Target, a transthyretin/hydroxyisourate hydrolase domain-containing protein from Pseudomonadota: MPIISSHILDSVNGCHAAGIRVACSRLQPSGDREKVTDTQADESGRITITVDTTQDAQGTRYELVFFTREYFSQRPDNDHTKPTSPVNESVVHLDLSSVSERCHVPMMISPHSYSLWWSGGNH
Starting binder, a nanobody: QVQLVESGGGLVQSGDSLRLSCTASGRTSSIFFMGWYRQAPGKRRELVADIFNNGNTYYADSVKGRFTISRDNTKDTVYLQMNSLKPEDTAVYYCNAFHMAEQKEYWGKGTQVTVSS

Structure prediction before any mutation:
Amino acid sequence: MPIISSHILDSVNGCHAAGIRVACSRLQPSGDREKVTDTQADESGRITITVDTTQDAQGTRYELVFFTREYFSQRPDNDHTKPTSPVNESVVHLDLSSVSERCHVPMMISPHSYSLWWSGGNH
Amino acid sequence: QVQLVESGGGLVQSGDSLRLSCTASGRTSSIFFMGWYRQAPGKRRELVADIFNNGNTYYADSVKGRFTISRDNTKDTVYLQMNSLKPEDTAVYYCNAFHMAEQKEYWGKGTQVTVSS
């Protein structure tokens, strides 16, 4: 059963994005959608999601939703006098068909931008 | 590419102090944070303390008030000052760094800290 993992880093505050919500859904090519989990990053800004892919149809994808605006709005240092960012959530779709053990997709976030990358390759 | 070299582990008694150090070498200008994890036998590796490039620090609840992370003027060496050590602090302590430009996490080989009662 492959593992989806991430490490979410808050680039503005220079910290781990502890407690950020992350939701994972299975998207079948038929159009069926199934929630896998709705979780929060731990105190080190990390998530781990074990997925059962044994029943997946060809073309099944996995969607991660990172609730980035919610995270920043709840920070103690949030400046409520500034406009709310229209970037509500950060979303990635993953193809796990070639993943045997782990798919690690770290993310660096700010209120108005994010970068996400895959780091499960050799090198 | 970054290499992390740890030192300072050892055997101490409950209540004692110990100071760990970790030096990064190589392409160190892009390090976003350096810090320490620990792993006791039969337990998961857990974050102990971090220091970020802006100077912000993080401490696990279990070590707050007893451990202090700091760094030298070059920012390539971090220290973990461990005061009021308890037997439950016994673990292998791993230095850890995140390199922004490579988008890569680096780990040291670990140093053993043993606290006898």

Residues are numbered sequentially along each chain as shown, not by an antibody scheme. Every structure and every binding effect described here is computed; none has been measured.

The site on the target combines strand residues (His7, Leu9, Asp10, Gly14, Cys15, His16, Arg46, His104, Met108, Ser115) with loop residues (Ser11, Asn13, Glu43, Ser44, Pro106, Trp117, Asn122, His123). It therefore offers a greasy patch around Leu9, Met108 and Trp117, several histidines, and a charged edge at Glu43 and Arg46. The binder meets it with all three CDRs. Phe32 and Phe33 (CDR1), Phe52 (CDR2) and Phe98 (CDR3) supply aromatic surface, while Asp50, Asn54 and Asn56 (CDR2) and Glu105 (CDR3) make polar contacts. This starting design is the first baseline.

The first variant carries Phe32→Lys in CDR1. In the baseline, Phe32 lies against the target's Leu9, Gly14 and Met108. In simulations of the complex, the variant binds far less favorably than the baseline, which stays. The model no longer places the binder with confidence, so no new contacts can be read. A likely reason is that a charged lysine is a poor replacement for a phenyl ring beside leucine and methionine.

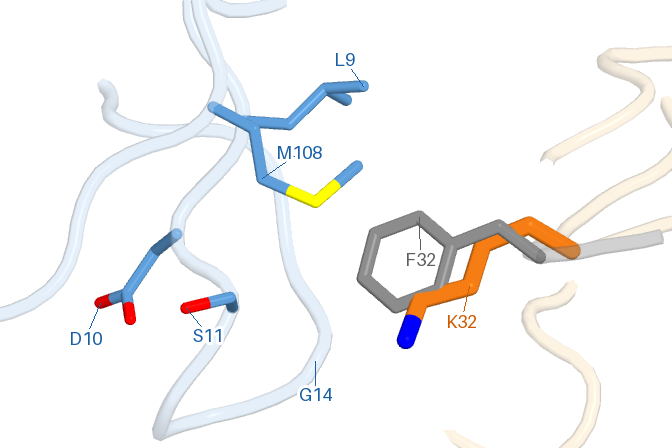
Phe32→Lys near the target's Leu9, Asp10, Ser11, Gly14 and Met108, with the old side chain gray, the new one orange and the target blue. These views use one predicted model apiece and draw its polar contacts as dashes; the discussion ignores those that don't recur across predictions.

Next is Phe98→Ser in CDR3. Phe98 covers the target's Leu9, Met108 and Trp117. The variant is predicted to bind far less tightly than the baseline, which is kept. Its pose is too uncertain to interpret. Serine is small and polar, so it probably leaves this greasy patch largely uncovered.

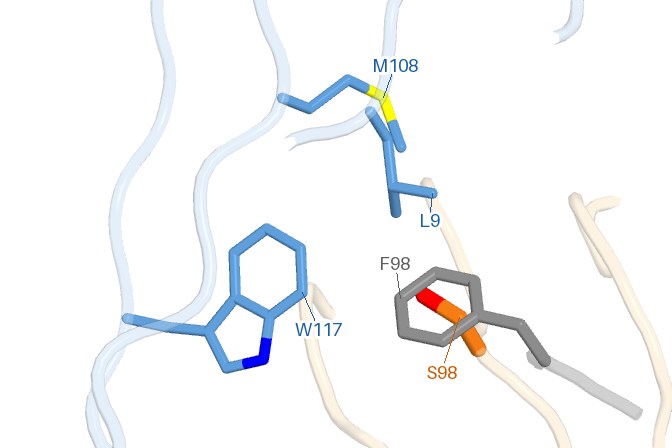
Phe98→Ser beside the target's Leu9, Met108 and Trp117.

In CDR2, Phe52→Val alters a residue that sits on the target's Gly14, Cys15 and His16. Once the edit is made, the binder is expected to grip the target more loosely than the baseline does, and the baseline stands. Val52 still reaches Cys15 and His16 but not Gly14. Elsewhere, Asp50 takes over the salt bridge to the target's Arg46 from Glu105, Lys64 pairs with the target's Glu43, and Asn56 loses its hydrogen bond to the backbone of Asn13. The smaller, nonaromatic side chain probably fills the site less well, and the new salt bridges do not make up for it.

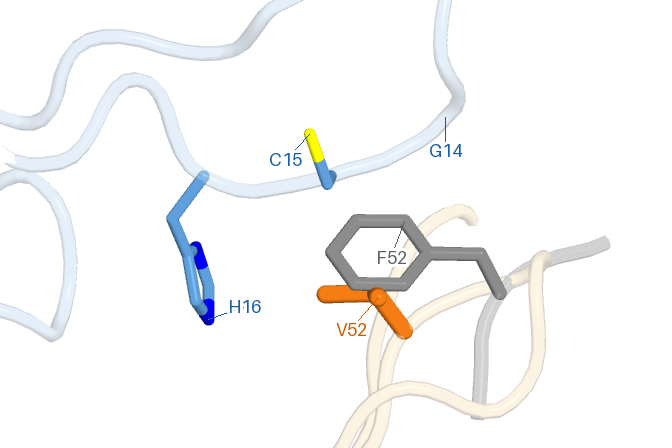
Phe52→Val at the target's Gly14, Cys15 and His16.

Glu105→Tyr changes a CDR3 residue whose baseline contact is a salt bridge with the target's Arg46. In terms of binding the target, the edit presumably makes the binder superior to the baseline, so Tyr105 is carried forward. Tyr105 hydrogen-bonds to the target's His7 and packs against His7 and His123. The gain probably comes from trading one charged contact for a broader, bulkier one.

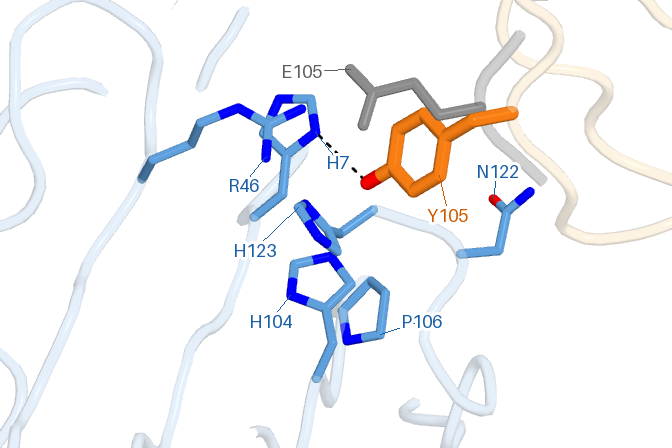
Glu105→Tyr among the target's His7, Arg46, His104, Pro106, Asn122 and His123.

Two CDR2 edits now come together: Phe52→Ile and Tyr58→Gly. Phe52 rests on Gly14, Cys15 and His16 of the target, and Tyr58 on His16 and Glu43. The predicted affinity shows a large loss, and the Tyr105 baseline remains. Neither new residue can be placed with confidence. Both edits remove an aromatic ring, which probably costs contact area, but the pair cannot show how much each one matters.

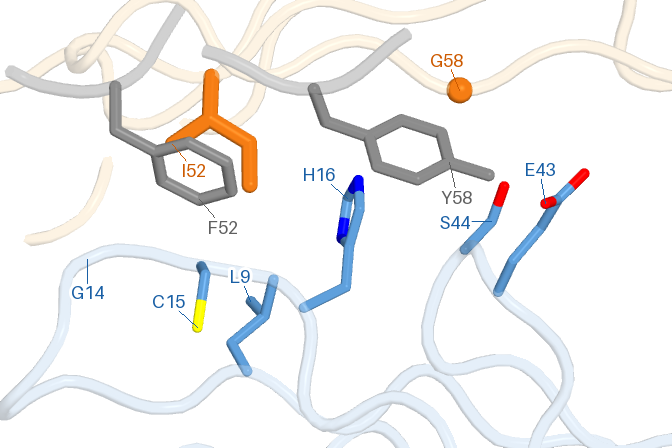
Phe52→Ile and Tyr58→Gly near the target's Leu9, Gly14, Cys15, His16, Glu43 and Ser44.

Another pair joins Phe52→Tyr in CDR2 to Tyr105→Gly in CDR3. Phe52 has the contacts just described, and Tyr105 has its hydrogen bond to the target's His7 and its packing on His7 and His123. In simulations of the complex, this variant binds far less favorably than the baseline, which is retained. No trustworthy pose emerges. Glycine has no side chain to replace what Tyr105 does, a probable part of the loss, though the share due to Tyr52 is unknown.

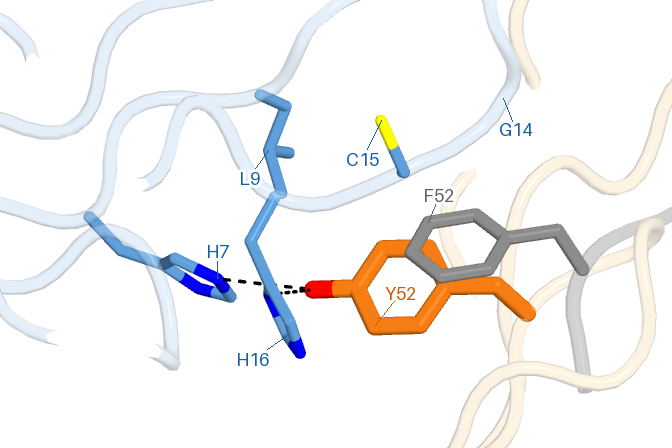
Phe52→Tyr, from the variant that also carries Tyr105→Gly, near the target's His7, Leu9, Gly14, Cys15 and His16.

Gln103→Ser, in CDR3, touches a residue that packs on the target's Trp117 and hydrogen-bonds to it through its own backbone. The variant is predicted to bind about as tightly as the baseline, which is not replaced. Ser103 keeps both contacts. Because the hydrogen bond comes from the binder's backbone, it probably depends little on which side chain is present.

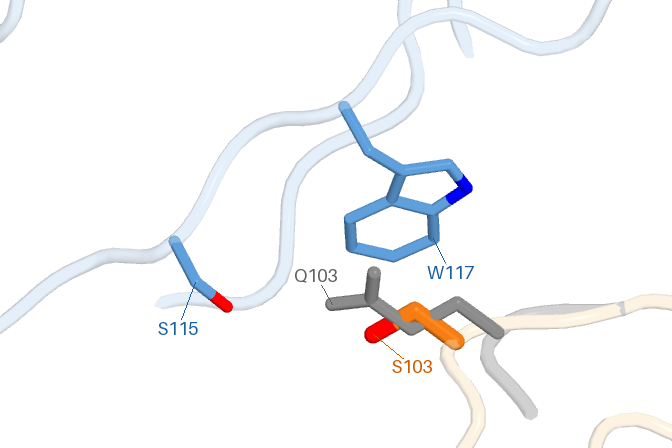
Gln103→Ser beside the target's Ser115 and Trp117.

Phe52→Leu returns to the CDR2 position over Gly14, Cys15 and His16, this time as a single edit. Once it is made, the binder is expected to grip the target far more loosely than the baseline does, and the baseline holds. The modelled pose is not dependable. Leucine is greasy and fairly large, so the missing feature is probably the aromatic ring rather than hydrophobicity alone.

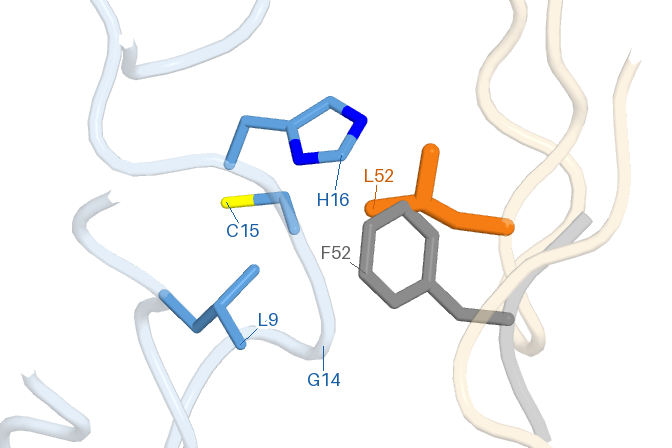
Phe52→Leu at the target's Leu9, Gly14, Cys15 and His16.

Phe52→Ala shortens the same side chain much further, taking away most of what covers Gly14, Cys15 and His16. In terms of binding the target, the edit presumably makes the binder far inferior to the baseline, which stays in place. Again the contacts cannot be read with confidence. Alanine is probably too small to fill the space left by phenylalanine.

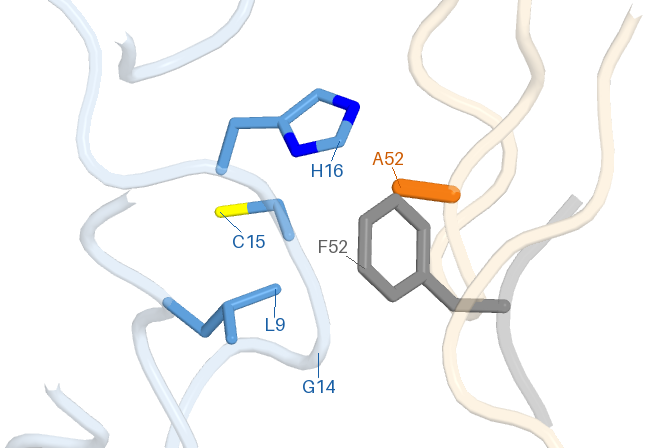
Phe52→Ala at the target's Leu9, Gly14, Cys15 and His16.

Asn56→Asp is a subtle edit in CDR2, nearly unchanged in size. The side chain of Asn56 hydrogen-bonds to the backbone of the target's Asn13. For this variant the predicted affinity shows a large loss, so Asn56 stays in the baseline. The model gives no reliable placement. The likely problem is chemical rather than steric: aspartate swaps a neutral amide for a negative charge.

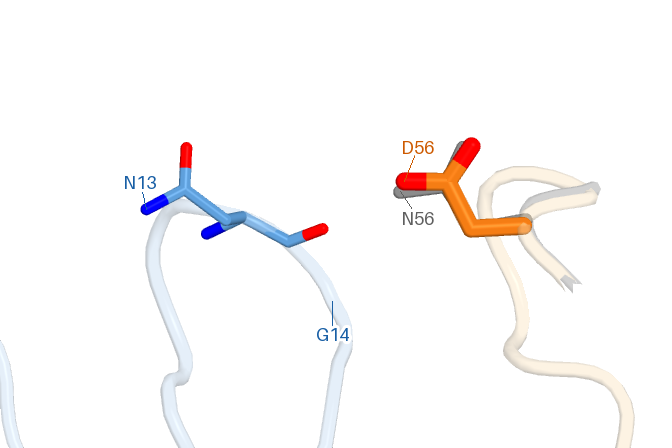
Asn56→Asp facing the target's Asn13 and Gly14.

Phe98→Arg puts a long, charged side chain where Phe98 covers Leu9, Met108 and Trp117 of the target. In simulations of the complex, the variant binds far less favorably than the baseline, which is unchanged. Its interface is not resolved with confidence. Arginine has plenty of length, so the trouble is probably its charge in a greasy setting.

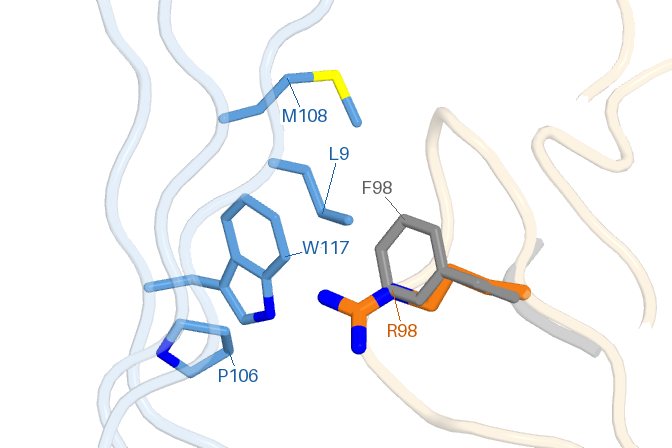
Phe98→Arg near the target's Leu9, Pro106, Met108 and Trp117.

Phe32→Tyr and Phe52→Tyr are made together, each adding a hydroxyl to an aromatic ring. In the current baseline, Phe32 packs on the target's Leu9, Ser11, Gly14 and Met108, and Phe52 on Gly14, Cys15 and His16. The variant is predicted to bind far less tightly than the baseline, which is kept. No confident contacts can be listed. The added polarity may be unwelcome in one place or both, but the pair does not say which.

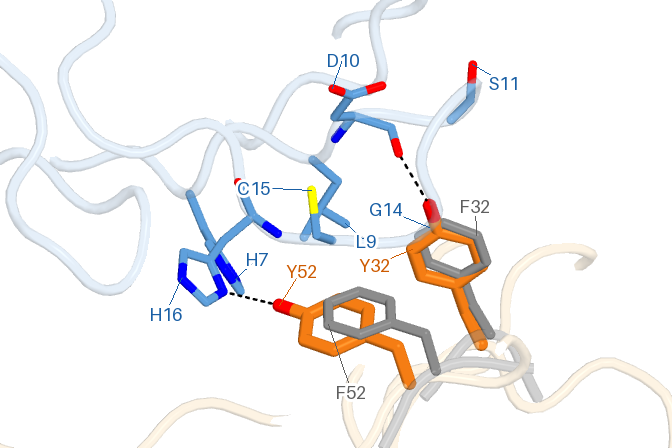
Phe32→Tyr and Phe52→Tyr near the target's His7, Leu9, Asp10, Ser11, Gly14, Cys15 and His16.

Tyr105→Leu replaces the CDR3 tyrosine that contacts His7 and His123 of the target. Once the edit is made, the binder is expected to grip the target about as tightly as the baseline does, and Tyr105 remains. Leu105 loses the histidine contacts and shows a backbone hydrogen bond to the target's Asn122. Neither the hydroxyl nor the ring seems essential here; an uncharged side chain of some bulk may be enough.

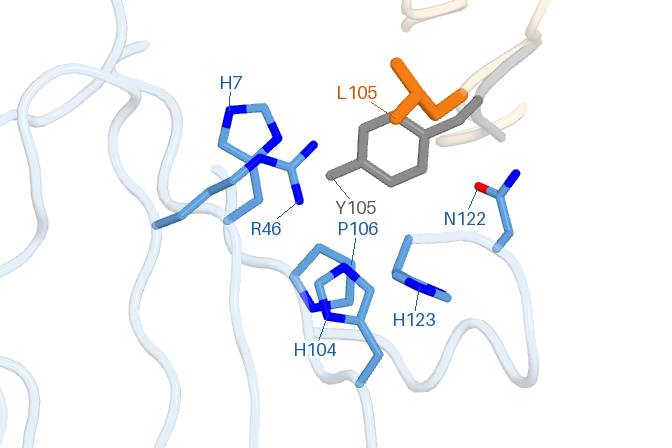
Tyr105→Leu among the target's His7, Arg46, His104, Pro106, Asn122 and His123.

Asp50→Glu and Phe52→Tyr are paired in CDR2. Asp50 hydrogen-bonds to and packs on the target's His16, next to the familiar Phe52 contacts. In terms of binding the target, the pair presumably makes the binder far inferior to the baseline, which stands. Yet the contacts look rich: Glu50 forms a salt bridge with Arg46, Tyr52 hydrogen-bonds to His7 and packs on His7, Cys15 and His16, and Asn53 gains contacts with Gly14. Against that, Asn56 loses its hydrogen bond to Asn13, and Tyr105 loses its hydrogen bond to His7 and its packing on His123. These losses may outweigh the gains, but the contacts do not settle it.

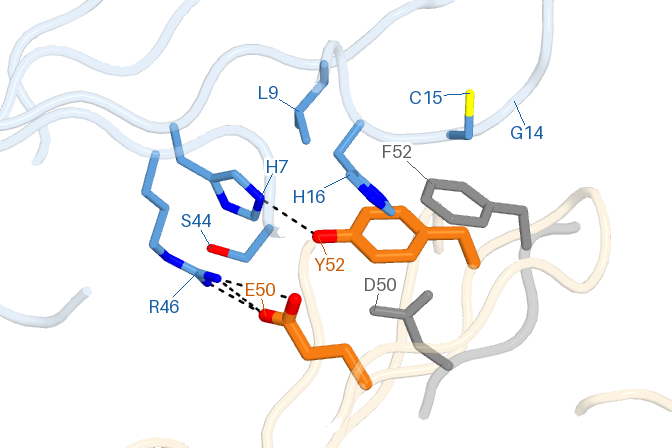
Asp50→Glu and Phe52→Tyr near the target's His7, Leu9, Gly14, Cys15, His16, Ser44 and Arg46.

Asp50→Asn stands alone and keeps the size of a residue that bonds to and packs on His16 of the target. The predicted affinity shows a large loss, and Asp50 is retained. Asn50 still hydrogen-bonds to His16 but no longer packs on it, and Tyr105 loses His123. Since the hydrogen bond survives, the missing negative charge, near His16 and Arg46, is a plausible cause.

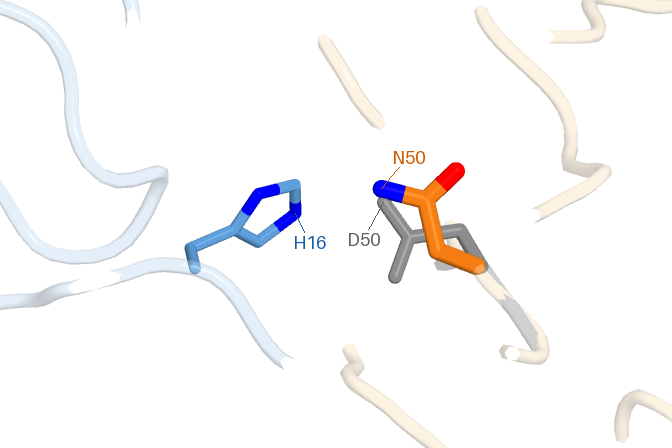
Asp50→Asn facing the target's His16.

Tyr58→Arg, in CDR2, alters a residue that packs on the target's His16 and Glu43. In simulations of the complex, the variant binds far less favorably than the baseline, which remains. The pose is too uncertain to show what Arg58 does. Attraction between arginine and Glu43 might have been expected to help, and the contacts do not explain why it does not.

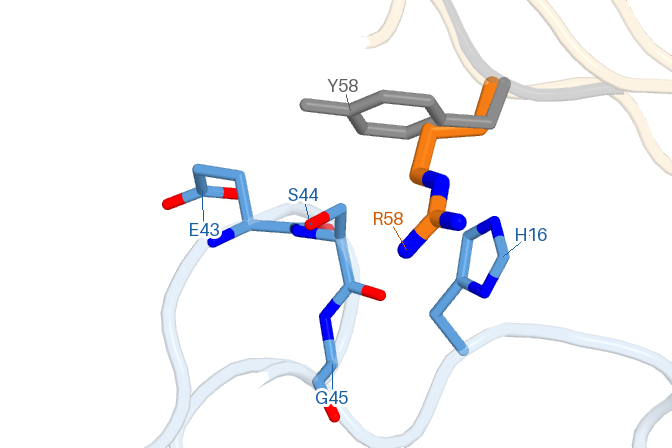
Tyr58→Arg, laid onto the earlier design's pose, near the target's His16, Glu43, Ser44 and Gly45.

Phe33→Tyr in CDR1 is joined by Gln103→Lys in CDR3. Phe33 packs on the target's His7 and Leu9; Gln103 has its backbone hydrogen bond to Trp117 and packs on it. The variant is predicted to bind more tightly than the baseline, so both edits are carried forward. Tyr33 keeps its contacts and adds His16, Lys103 preserves those of Gln103, and Tyr58 lets go of His16. A tyrosine's mix of ring and hydroxyl may suit the histidines, but neither edit is tested alone, so the credit stays shared.

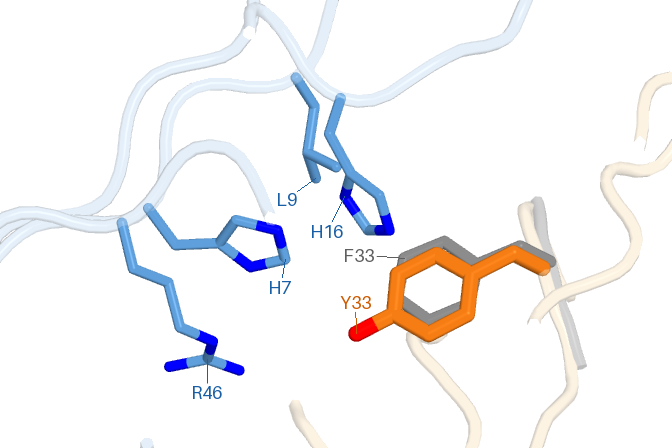
Phe33→Tyr near the target's His7, Leu9, His16 and Arg46.

Asp50→Asn and Asn56→Thr are then made together on the new baseline, where Asp50 hydrogen-bonds to the target's His16 and Asn56 to the backbone of Asn13. Once both are in place, the binder is expected to grip the target far more loosely than the baseline does, and the baseline stays. Asn50 keeps its hydrogen bond, but Thr56 makes only slight contact with Asn13 and Gly14. Trp107 of the binder gains packing on Asn122 and His123, while Tyr105 loses its contacts with Asn122. Lost charge at 50 and the lost amide at 56 probably both contribute, in unknown proportion.

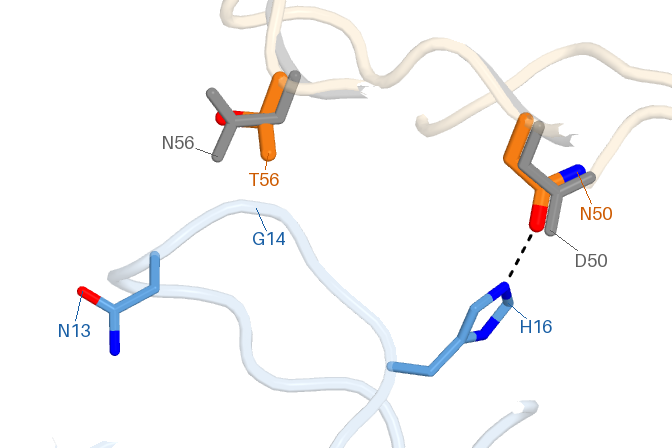
Asp50→Asn and Asn56→Thr near the target's Asn13, Gly14 and His16.

The overall best is therefore the starting design with Phe33→Tyr, Gln103→Lys and Glu105→Tyr. It is predicted to bind far better than the start, with moderate confidence in its modelled interface.

Final binder: QVQLVESGGGLVQSGDSLRLSCTASGRTSSIFYMGWYRQAPGKRRELVADIFNNGNTYYADSVKGRFTISRDNTKDTVYLQMNSLKPEDTAVYYCNAFHMAEKKYYWGKGTQVTVSS

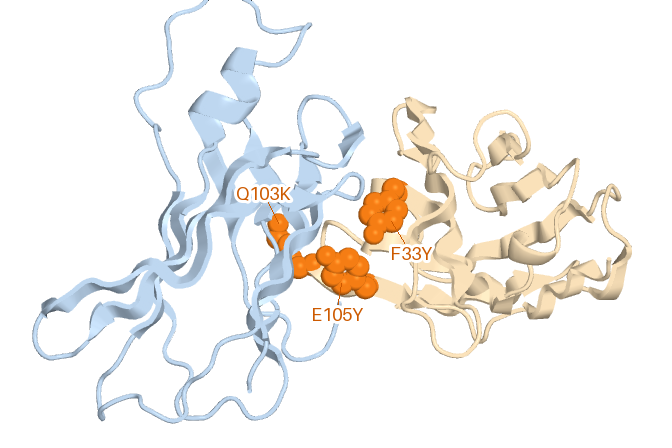
The whole final complex, with the target pale blue, the binder pale orange and the side chains that differ from the start shown as orange spheres.

What this target wants, as far as the predictions go, is an aromatic core framed by a few exact polar contacts. They favor phenylalanine at 98, over Leu9 and Trp117, and advise against polar or charged replacements there. Position 32 also favors phenylalanine over lysine; tyrosine there is tried only alongside another edit. At 52, phenylalanine outperforms valine, leucine and alanine, while tyrosine appears only in losing pairs and is not judged by itself.

Among the polar positions, Asp50 is best kept: losing its charge is costly, and glutamate is untested alone. Asn56 should keep its amide facing the backbone of Asn13, since aspartate fails alone and threonine fails in a pair. Tyr58 is worth keeping too, though the reason is unclear. Position 105 favors an uncharged side chain with bulk, tyrosine or leucine, over glutamate. Position 103 is tolerant, since its backbone makes the hydrogen bond to Trp117. Tyrosine at 33 is promising, but its benefit is not separated from that of Lys103.